The target is a CENP-V/GFA domain-containing protein from Alphaproteobacteria.

Target sequence: MSVHPGGCLCGALRYEALAEPLRVTTCHCRFCQRATGTAYMVEPIFRREDIRVTAGRPAVYDHRSAGSGKIVHIHFCAACGTKIFMTFERFPTSCGVLAGTFDDPGWFAITPENAKHIFIGAARHDTLLPAGIPAYDEHAMTNDGTPTRPVVFDAPRAGGRHQGG

Starting binder sequence: QRPYFSEKDLDEAYELGKKLGVDLTKEDFVNLMYSIAAFLPGARSPKKALAVFMKFPKEDQEKLVEYLKNKEYDEANQLVLEALDDLKRQ

Every structure and every effect on binding described here is computed rather than measured.

Does p.Ser35Thr with p.Asp85Ala disrupt the binder's association with the target? No, predicted association is greatly promoted. In binder helix 2, Thr35 rests against target Met141, which serine only grazes. In helix 5, Ala85 keeps the aspartate's contact with target Arg47 but loses Leu22. Better packing and the removal of a partly buried charge may both help, though their effects cannot be separated. This variant becomes the parent sequence, the best design so far, on which new mutations are made and judged.

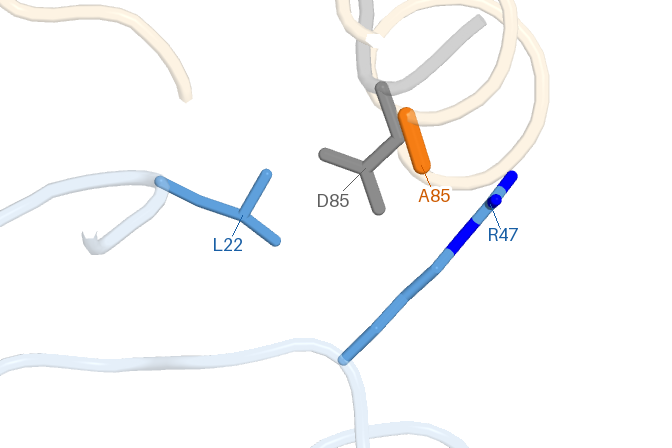
The p.Asp85Ala site, with the old side chain in gray, the new one in orange, and target Leu22 and Arg47 in blue. These views use one predicted model apiece and draw its polar contacts as dashes; the description keeps to bonds found in a majority of the models.

What do p.Ala38Gln and p.Pro41Gln do to the interaction with the target? They loosen the predicted interaction greatly, and the parent sequence stays. Binder Pro41, in the loop after helix 2, nestles against target Arg23, Asn114 and Ala115, whereas glutamine only skims this area. Binder Gln38 reaches target Ala140, but Thr35 loses target Met141. Losing the compact, rigid proline may matter, as may crowding at position 38.

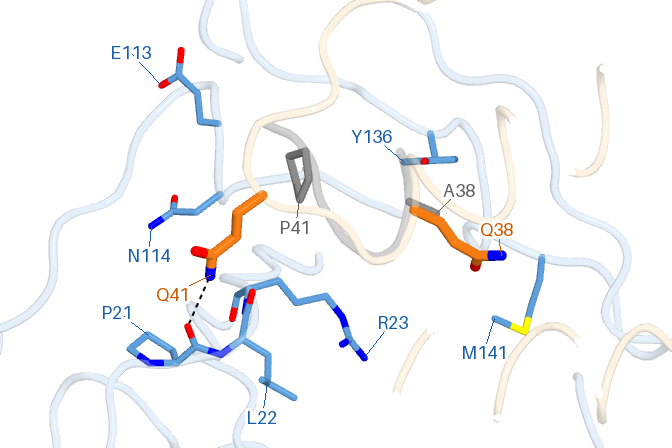
Mutations p.Pro41Gln and p.Ala38Gln near target Arg23, Asn114 and Met141, with the old binder laid onto the new pose.

Is p.Gln1Met with p.Gly42Lys harmful or helpful? Very harmful, the prediction suggests, so neither is kept. Binder Met1 adds contacts with target His162 and Gln163 but gives up glutamine's hydrogen bond to target Arg157. In the binder's loop, Lys42 retains the backbone hydrogen bond to target Glu113 and adds nothing. The lost bond may be costly, or the loop may need a shape that glycine adopts more easily.

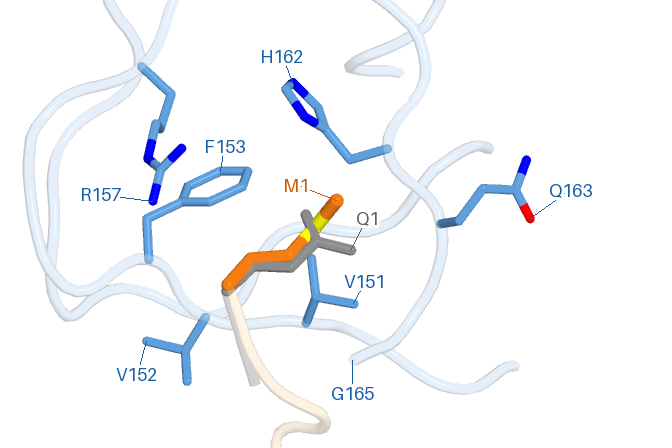
Mutation p.Gln1Met among target Val151, Phe153, Arg157, His162 and Gln163.

Do p.Leu81Ile and p.Glu82Asp hurt binding? No, they help predicted binding, and both join the parent sequence. In binder helix 5, Ile81 lies against target Phe91 as leucine does. Asp82 forms a hydrogen bond to target Thr93, while the longer glutamate merely brushes target Arg47. Binder Gln78 and Ala85 also gain contacts with target Pro92 and Leu22, respectively, suggesting that the pair seats the helix more snugly.

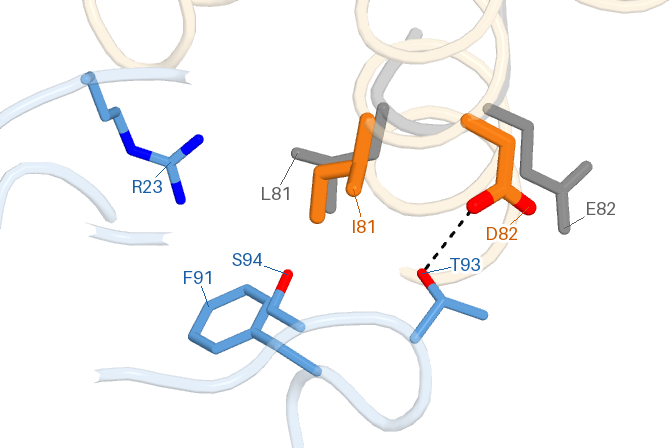
Mutations p.Leu81Ile and p.Glu82Asp beside target Arg23, Phe91, Thr93 and Ser94.

Does p.Tyr4Leu leave the binder binding better or worse than the parent sequence? Better, as modelled, and it is carried forward. In the binder's N-terminal loop, Leu4 keeps the packing and backbone hydrogen bond with target Pro150 but drops tyrosine's contacts with Pro134 and Val152. Binder Arg44 now meets target Pro134, and binder Pro41 reaches target Lys116. The smaller side chain may give the neighboring loop room to settle.

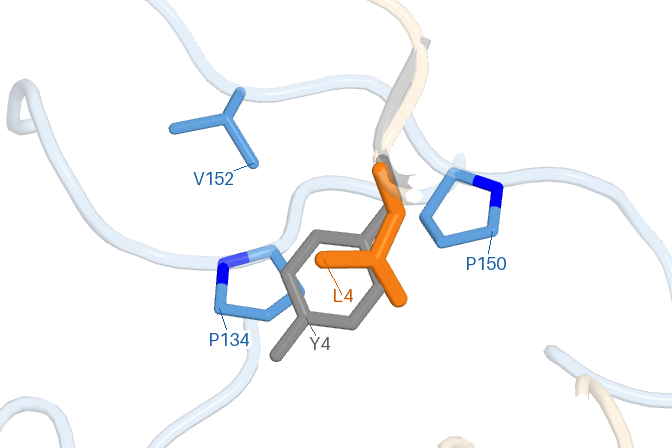
Mutation p.Tyr4Leu with target Pro134, Pro150 and Val152.

Could you check whether p.Phe39Arg with p.Gly42Ser gives the target a stronger partner? No, it gives a far weaker predicted partner and is set aside. Binder Phe39, in helix 2, sits among target Arg23, Phe91 and Met141. Arginine loses the latter two and brings its positive charge close to that of Arg23, a likely penalty. Binder Ser42 keeps the backbone bond to target Glu113 and adds packing there, but may carry its own cost.

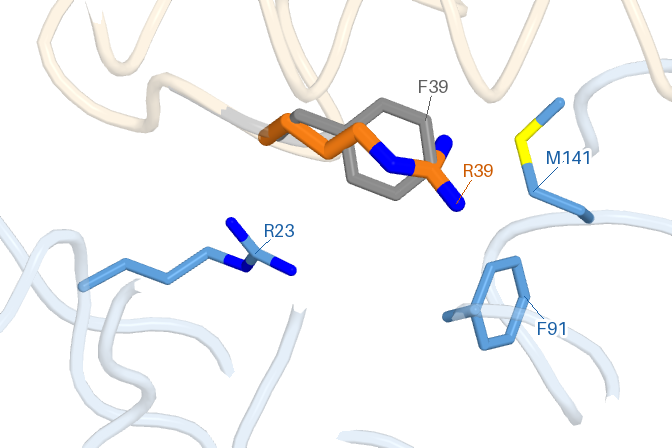
Mutation p.Phe39Arg among target Arg23, Phe91 and Met141.

Do p.Arg2Leu and p.Leu4Met disrupt association with the target? Yes, predicted association is severely disrupted, and both are dropped. In the parent sequence, binder Arg2 and Leu4 pair their backbones with target Val152 and Pro150, and Arg2 forms a salt bridge with target Asp154. Leucine cannot supply that charge. The variant cannot be placed reliably on the target, however, so there are no new contacts to explain the result.

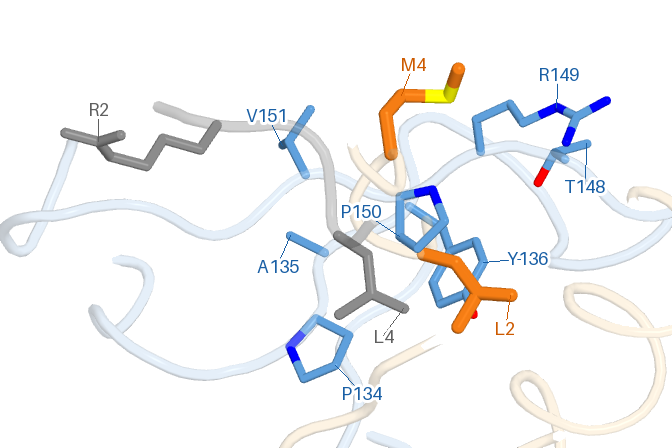
Mutations p.Arg2Leu and p.Leu4Met, laid onto the earlier design's pose, near target Pro134, Arg149, Pro150 and Val151.

What does p.Phe39Tyr do to the interaction? Nothing notable; the modelled interaction holds, and the parent sequence keeps phenylalanine. Binder Tyr39 still lies against target Arg23 and Met141, though no longer Phe91, while binder Ala85 picks up target Arg47. An aromatic ring seems to suit this site, with no evident benefit from the hydroxyl.

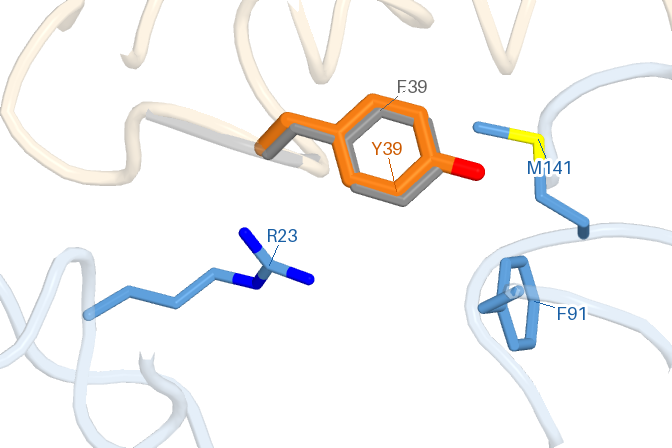
Mutation p.Phe39Tyr beside target Arg23, Phe91 and Met141.

Is p.Pro41Leu with p.Asp86Glu harmful or helpful? Harmful, by prediction, so the pair is left behind. Binder Leu41 retains target Asn114, Ala115 and Lys116 but loses Arg23. In helix 5, binder Glu86 preserves the salt bridge to target Arg47, while nearby Lys88 slips away from target Glu20. Proline's hold on the loop's shape may be missed, although the longer acid could also contribute.

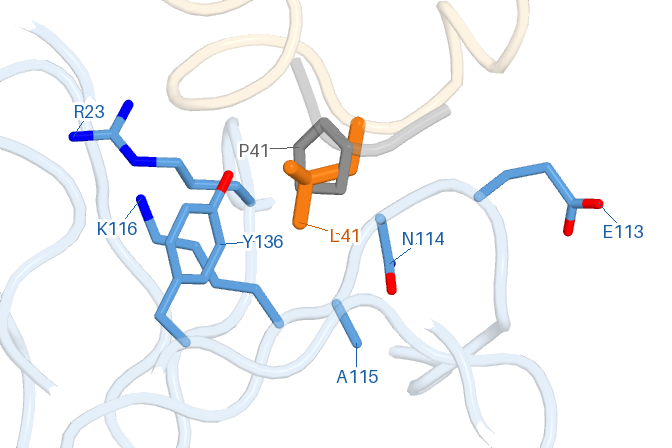
Mutation p.Pro41Leu near target Arg23, Asn114, Ala115 and Lys116.

Do p.Asn77Phe and p.Asp82Tyr hurt binding? Yes, they are expected to hurt it, and neither is kept. In binder helix 5, Phe77 touches target Arg90, Phe91, Met141 and Gly145 but forfeits asparagine's hydrogen bond to the Gly145 backbone. Binder Tyr82 finds no lasting partner, and the hydrogen bonds from binder positions 78 and 82 to target Thr93 disappear. Added aromatic surface apparently fails to repay these polar contacts.

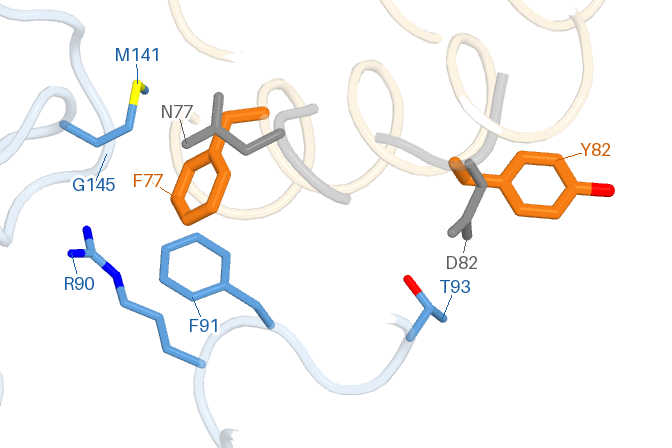
Mutations p.Asn77Phe and p.Asp82Tyr with target Arg90, Phe91, Thr93, Met141 and Gly145.

Does p.Ala38Glu leave binding better or worse than in the parent sequence? Worse, as computed, so alanine stays. Binder Glu38 keeps its backbone hydrogen bond to target Lys116, adds a salt bridge to it and reaches target Ala140. These gains do not explain the result. Binder Thr35 loses target Met141, as it does in the Gln38 variant, hinting that a long side chain here unsettles helix 2.

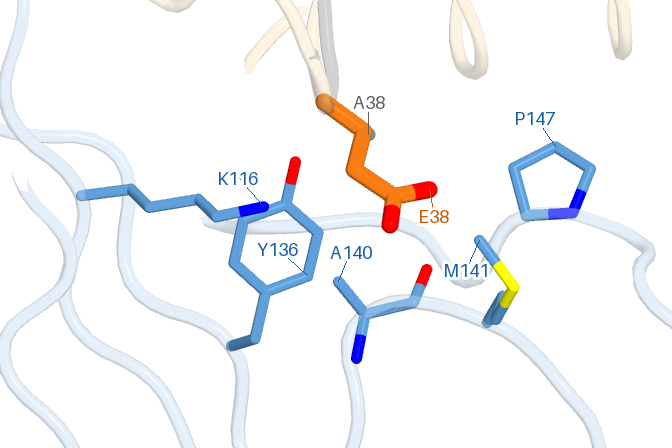
Mutation p.Ala38Glu near target Lys116, Ala140 and Met141.

Would p.Leu4Ala with p.Arg89Val give the target a stronger partner? No, a much weaker one is predicted, and the parent sequence stands. Binder Ala4 still holds target Pro150, but binder Arg44 loses target Pro134. At the end of helix 5, Val89 makes no stable contact, whereas arginine forms salt bridges with target Glu49 and Asp50. Those bridges plausibly outweigh any repulsion from nearby target Arg47, though this pair of mutations cannot establish that.

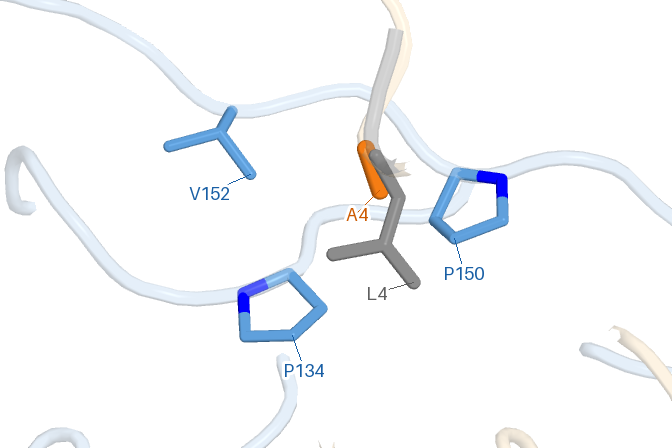
Mutation p.Leu4Ala beside target Pro134, Pro150 and Val152.

Does p.Lys88Arg disrupt association with the target? No, predicted association is essentially unaffected, and lysine is retained. In binder helix 5, Lys88 leans on target Glu20 and Leu22. Arginine keeps the Leu22 contact, forms a salt bridge with Glu20 and bonds to the backbone of target Pro21. Such polar contacts compete with water, which may be why they bring no clear gain.

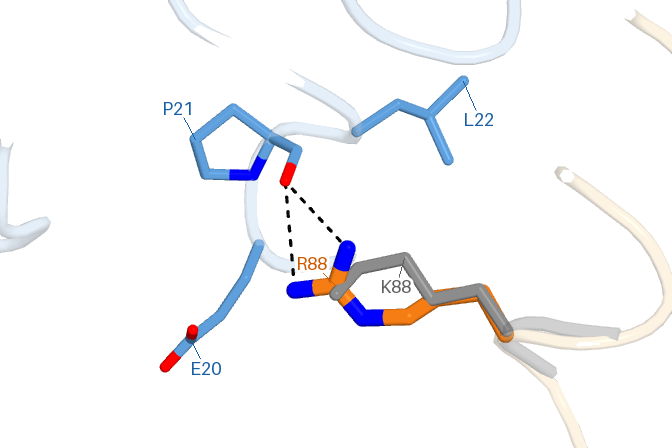
Mutation p.Lys88Arg with target Glu20, Pro21 and Leu22.

What do p.Ala37Ser and p.Phe39Asn do to the interaction? They loosen the modelled interaction and are not carried forward. Position 37 of binder helix 2 only grazes target Tyr136 with either side chain. The small, polar Asn39 loses target Phe91 and Met141 and scarcely reaches Arg23, while binder Thr35, Asn77 and Ile81 also lose contacts. The missing aromatic ring is the likelier cause.

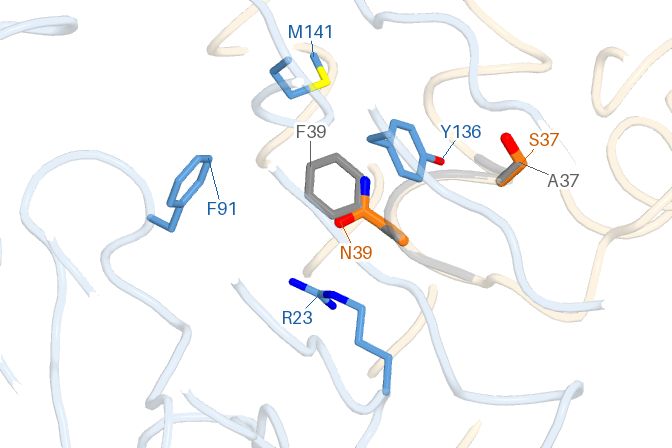
Mutations p.Phe39Asn and p.Ala37Ser near target Arg23, Phe91, Tyr136 and Met141.

Is p.Gly42Arg with p.Ile81Tyr harmful or helpful? Very harmful, according to the prediction, so both are discarded. Binder Arg42 keeps the backbone bond to target Glu113 and also rests against it. Binder Tyr81 leaves target Phe91 for Leu22, Thr93 and Ser94, making hydrogen bonds to target Ser94 and the Phe46 backbone. The contacts do not readily explain so large a drop; replacing the loop glycine and overfilling position 81 are both candidates.

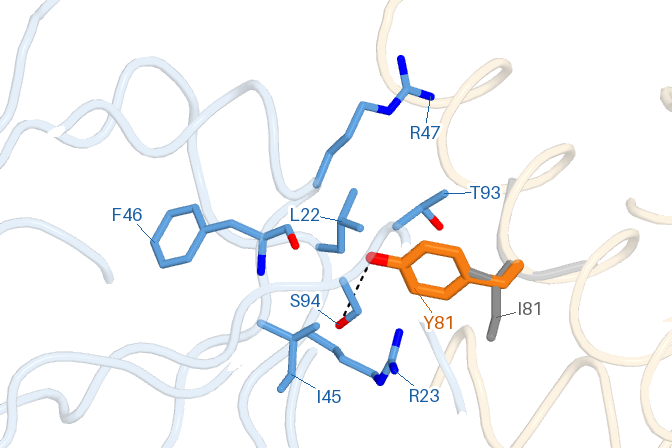
Mutation p.Ile81Tyr among target Leu22, Phe46, Thr93 and Ser94.

Do p.Arg44Tyr and p.Asp82Glu hurt binding? No, predicted binding is essentially unchanged, and the parent sequence remains. In the binder's loop, Tyr44 reproduces arginine's hydrogen bonds to the backbones of target Pro112 and Gly132 and its contact with Pro134. Binder Glu82 keeps the bond to target Thr93 and adds a salt bridge to Arg47. Meanwhile, binder Gln1 and Arg2 lose their links to target Arg157 and Asp154, so gains and losses may cancel.

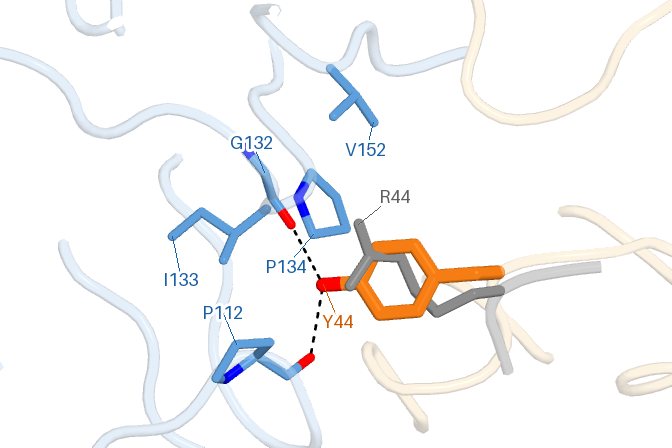
Mutation p.Arg44Tyr beside target Pro112, Gly132 and Pro134.

Do p.Val30Thr and p.Leu68Phe leave binding better or worse than in the parent sequence? Neither; computed binding looks about equal, and they are not adopted. Position 30 in binder helix 2 just brushes target Arg149 as valine or threonine. Position 68 in helix 4 has no consistent target contact before or after, so neither site seems well placed to contribute.

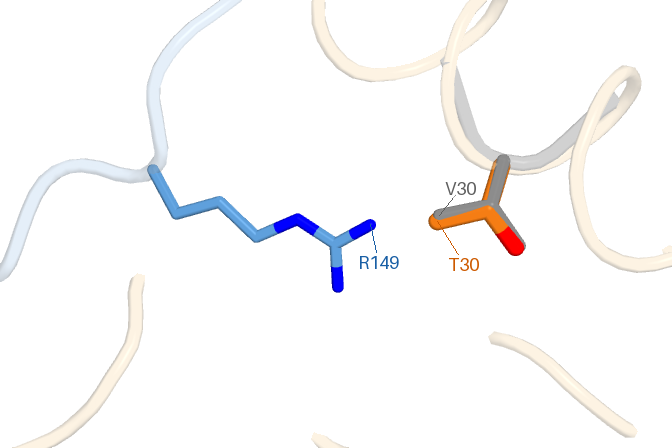
Mutation p.Val30Thr near target Arg149.

Could you check whether p.Val30Ala with p.Leu40Asp gives the target a stronger partner? No, a roughly equivalent one is predicted, so the parent sequence stays. Binder Ala30 remains at the fringe of target Arg149, and loop residue Asp40 skims target Glu113 where leucine has no regular contact. A new salt bridge from binder Glu7 to target Arg149 may offset lost packing against target Lys116 and Glu20.

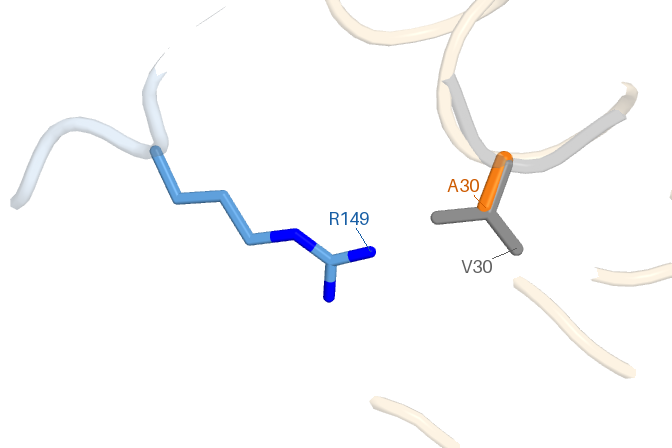
Mutation p.Val30Ala near target Arg149.

The best design overall carries p.Tyr4Leu, p.Ser35Thr, p.Leu81Ile, p.Glu82Asp and p.Asp85Ala. It is predicted to bind far better than the starting binder, with a confidently modelled interface.

Its sequence: QRPLFSEKDLDEAYELGKKLGVDLTKEDFVNLMYTIAAFLPGARSPKKALAVFMKFPKEDQEKLVEYLKNKEYDEANQLVIDALADLKRQ

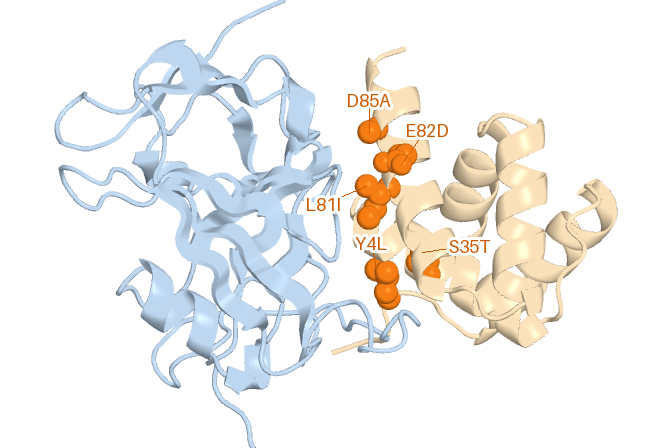
The whole final complex, with the target in pale blue, the binder in pale orange and the side chains that differ from the start as orange spheres.

The predictions favor a binder whose N-terminal loop pairs backbones with target Pro150 and Val152. Leucine beats tyrosine at binder position 4, the only gain traced to a single mutation. Polar Gln1 and positive Arg2 appear worth keeping opposite target Arg157 and Asp154.

In binder helix 2 and the following loop, they favor Thr35 against target Met141, a small alanine at 38, and an aromatic ring at 39 against target Arg23 and Met141. Binder Pro41 and Gly42 fit the target stretch from Glu113 to Lys116. Every variant replacing either fares worse, though always alongside another mutation. Binder position 44 appears to accept arginine or tyrosine, and positions 30, 40 and 68 tolerate the changes tried.

Along binder helix 5, the favored set is Asn77 bonding to target Gly145, Ile81 against target Phe91, an acid at 82 for target Thr93, and a small Ala85 against target Leu22. It continues with an acid at 86 for target Arg47, lysine or arginine at 88 near target Glu20, and Arg89 for target Glu49 and Asp50. The predictions argue against long side chains at binder position 38 and, less directly, against charged or small polar residues at 39 and bulky aromatics at 77, 81 or 82, even where these add contacts.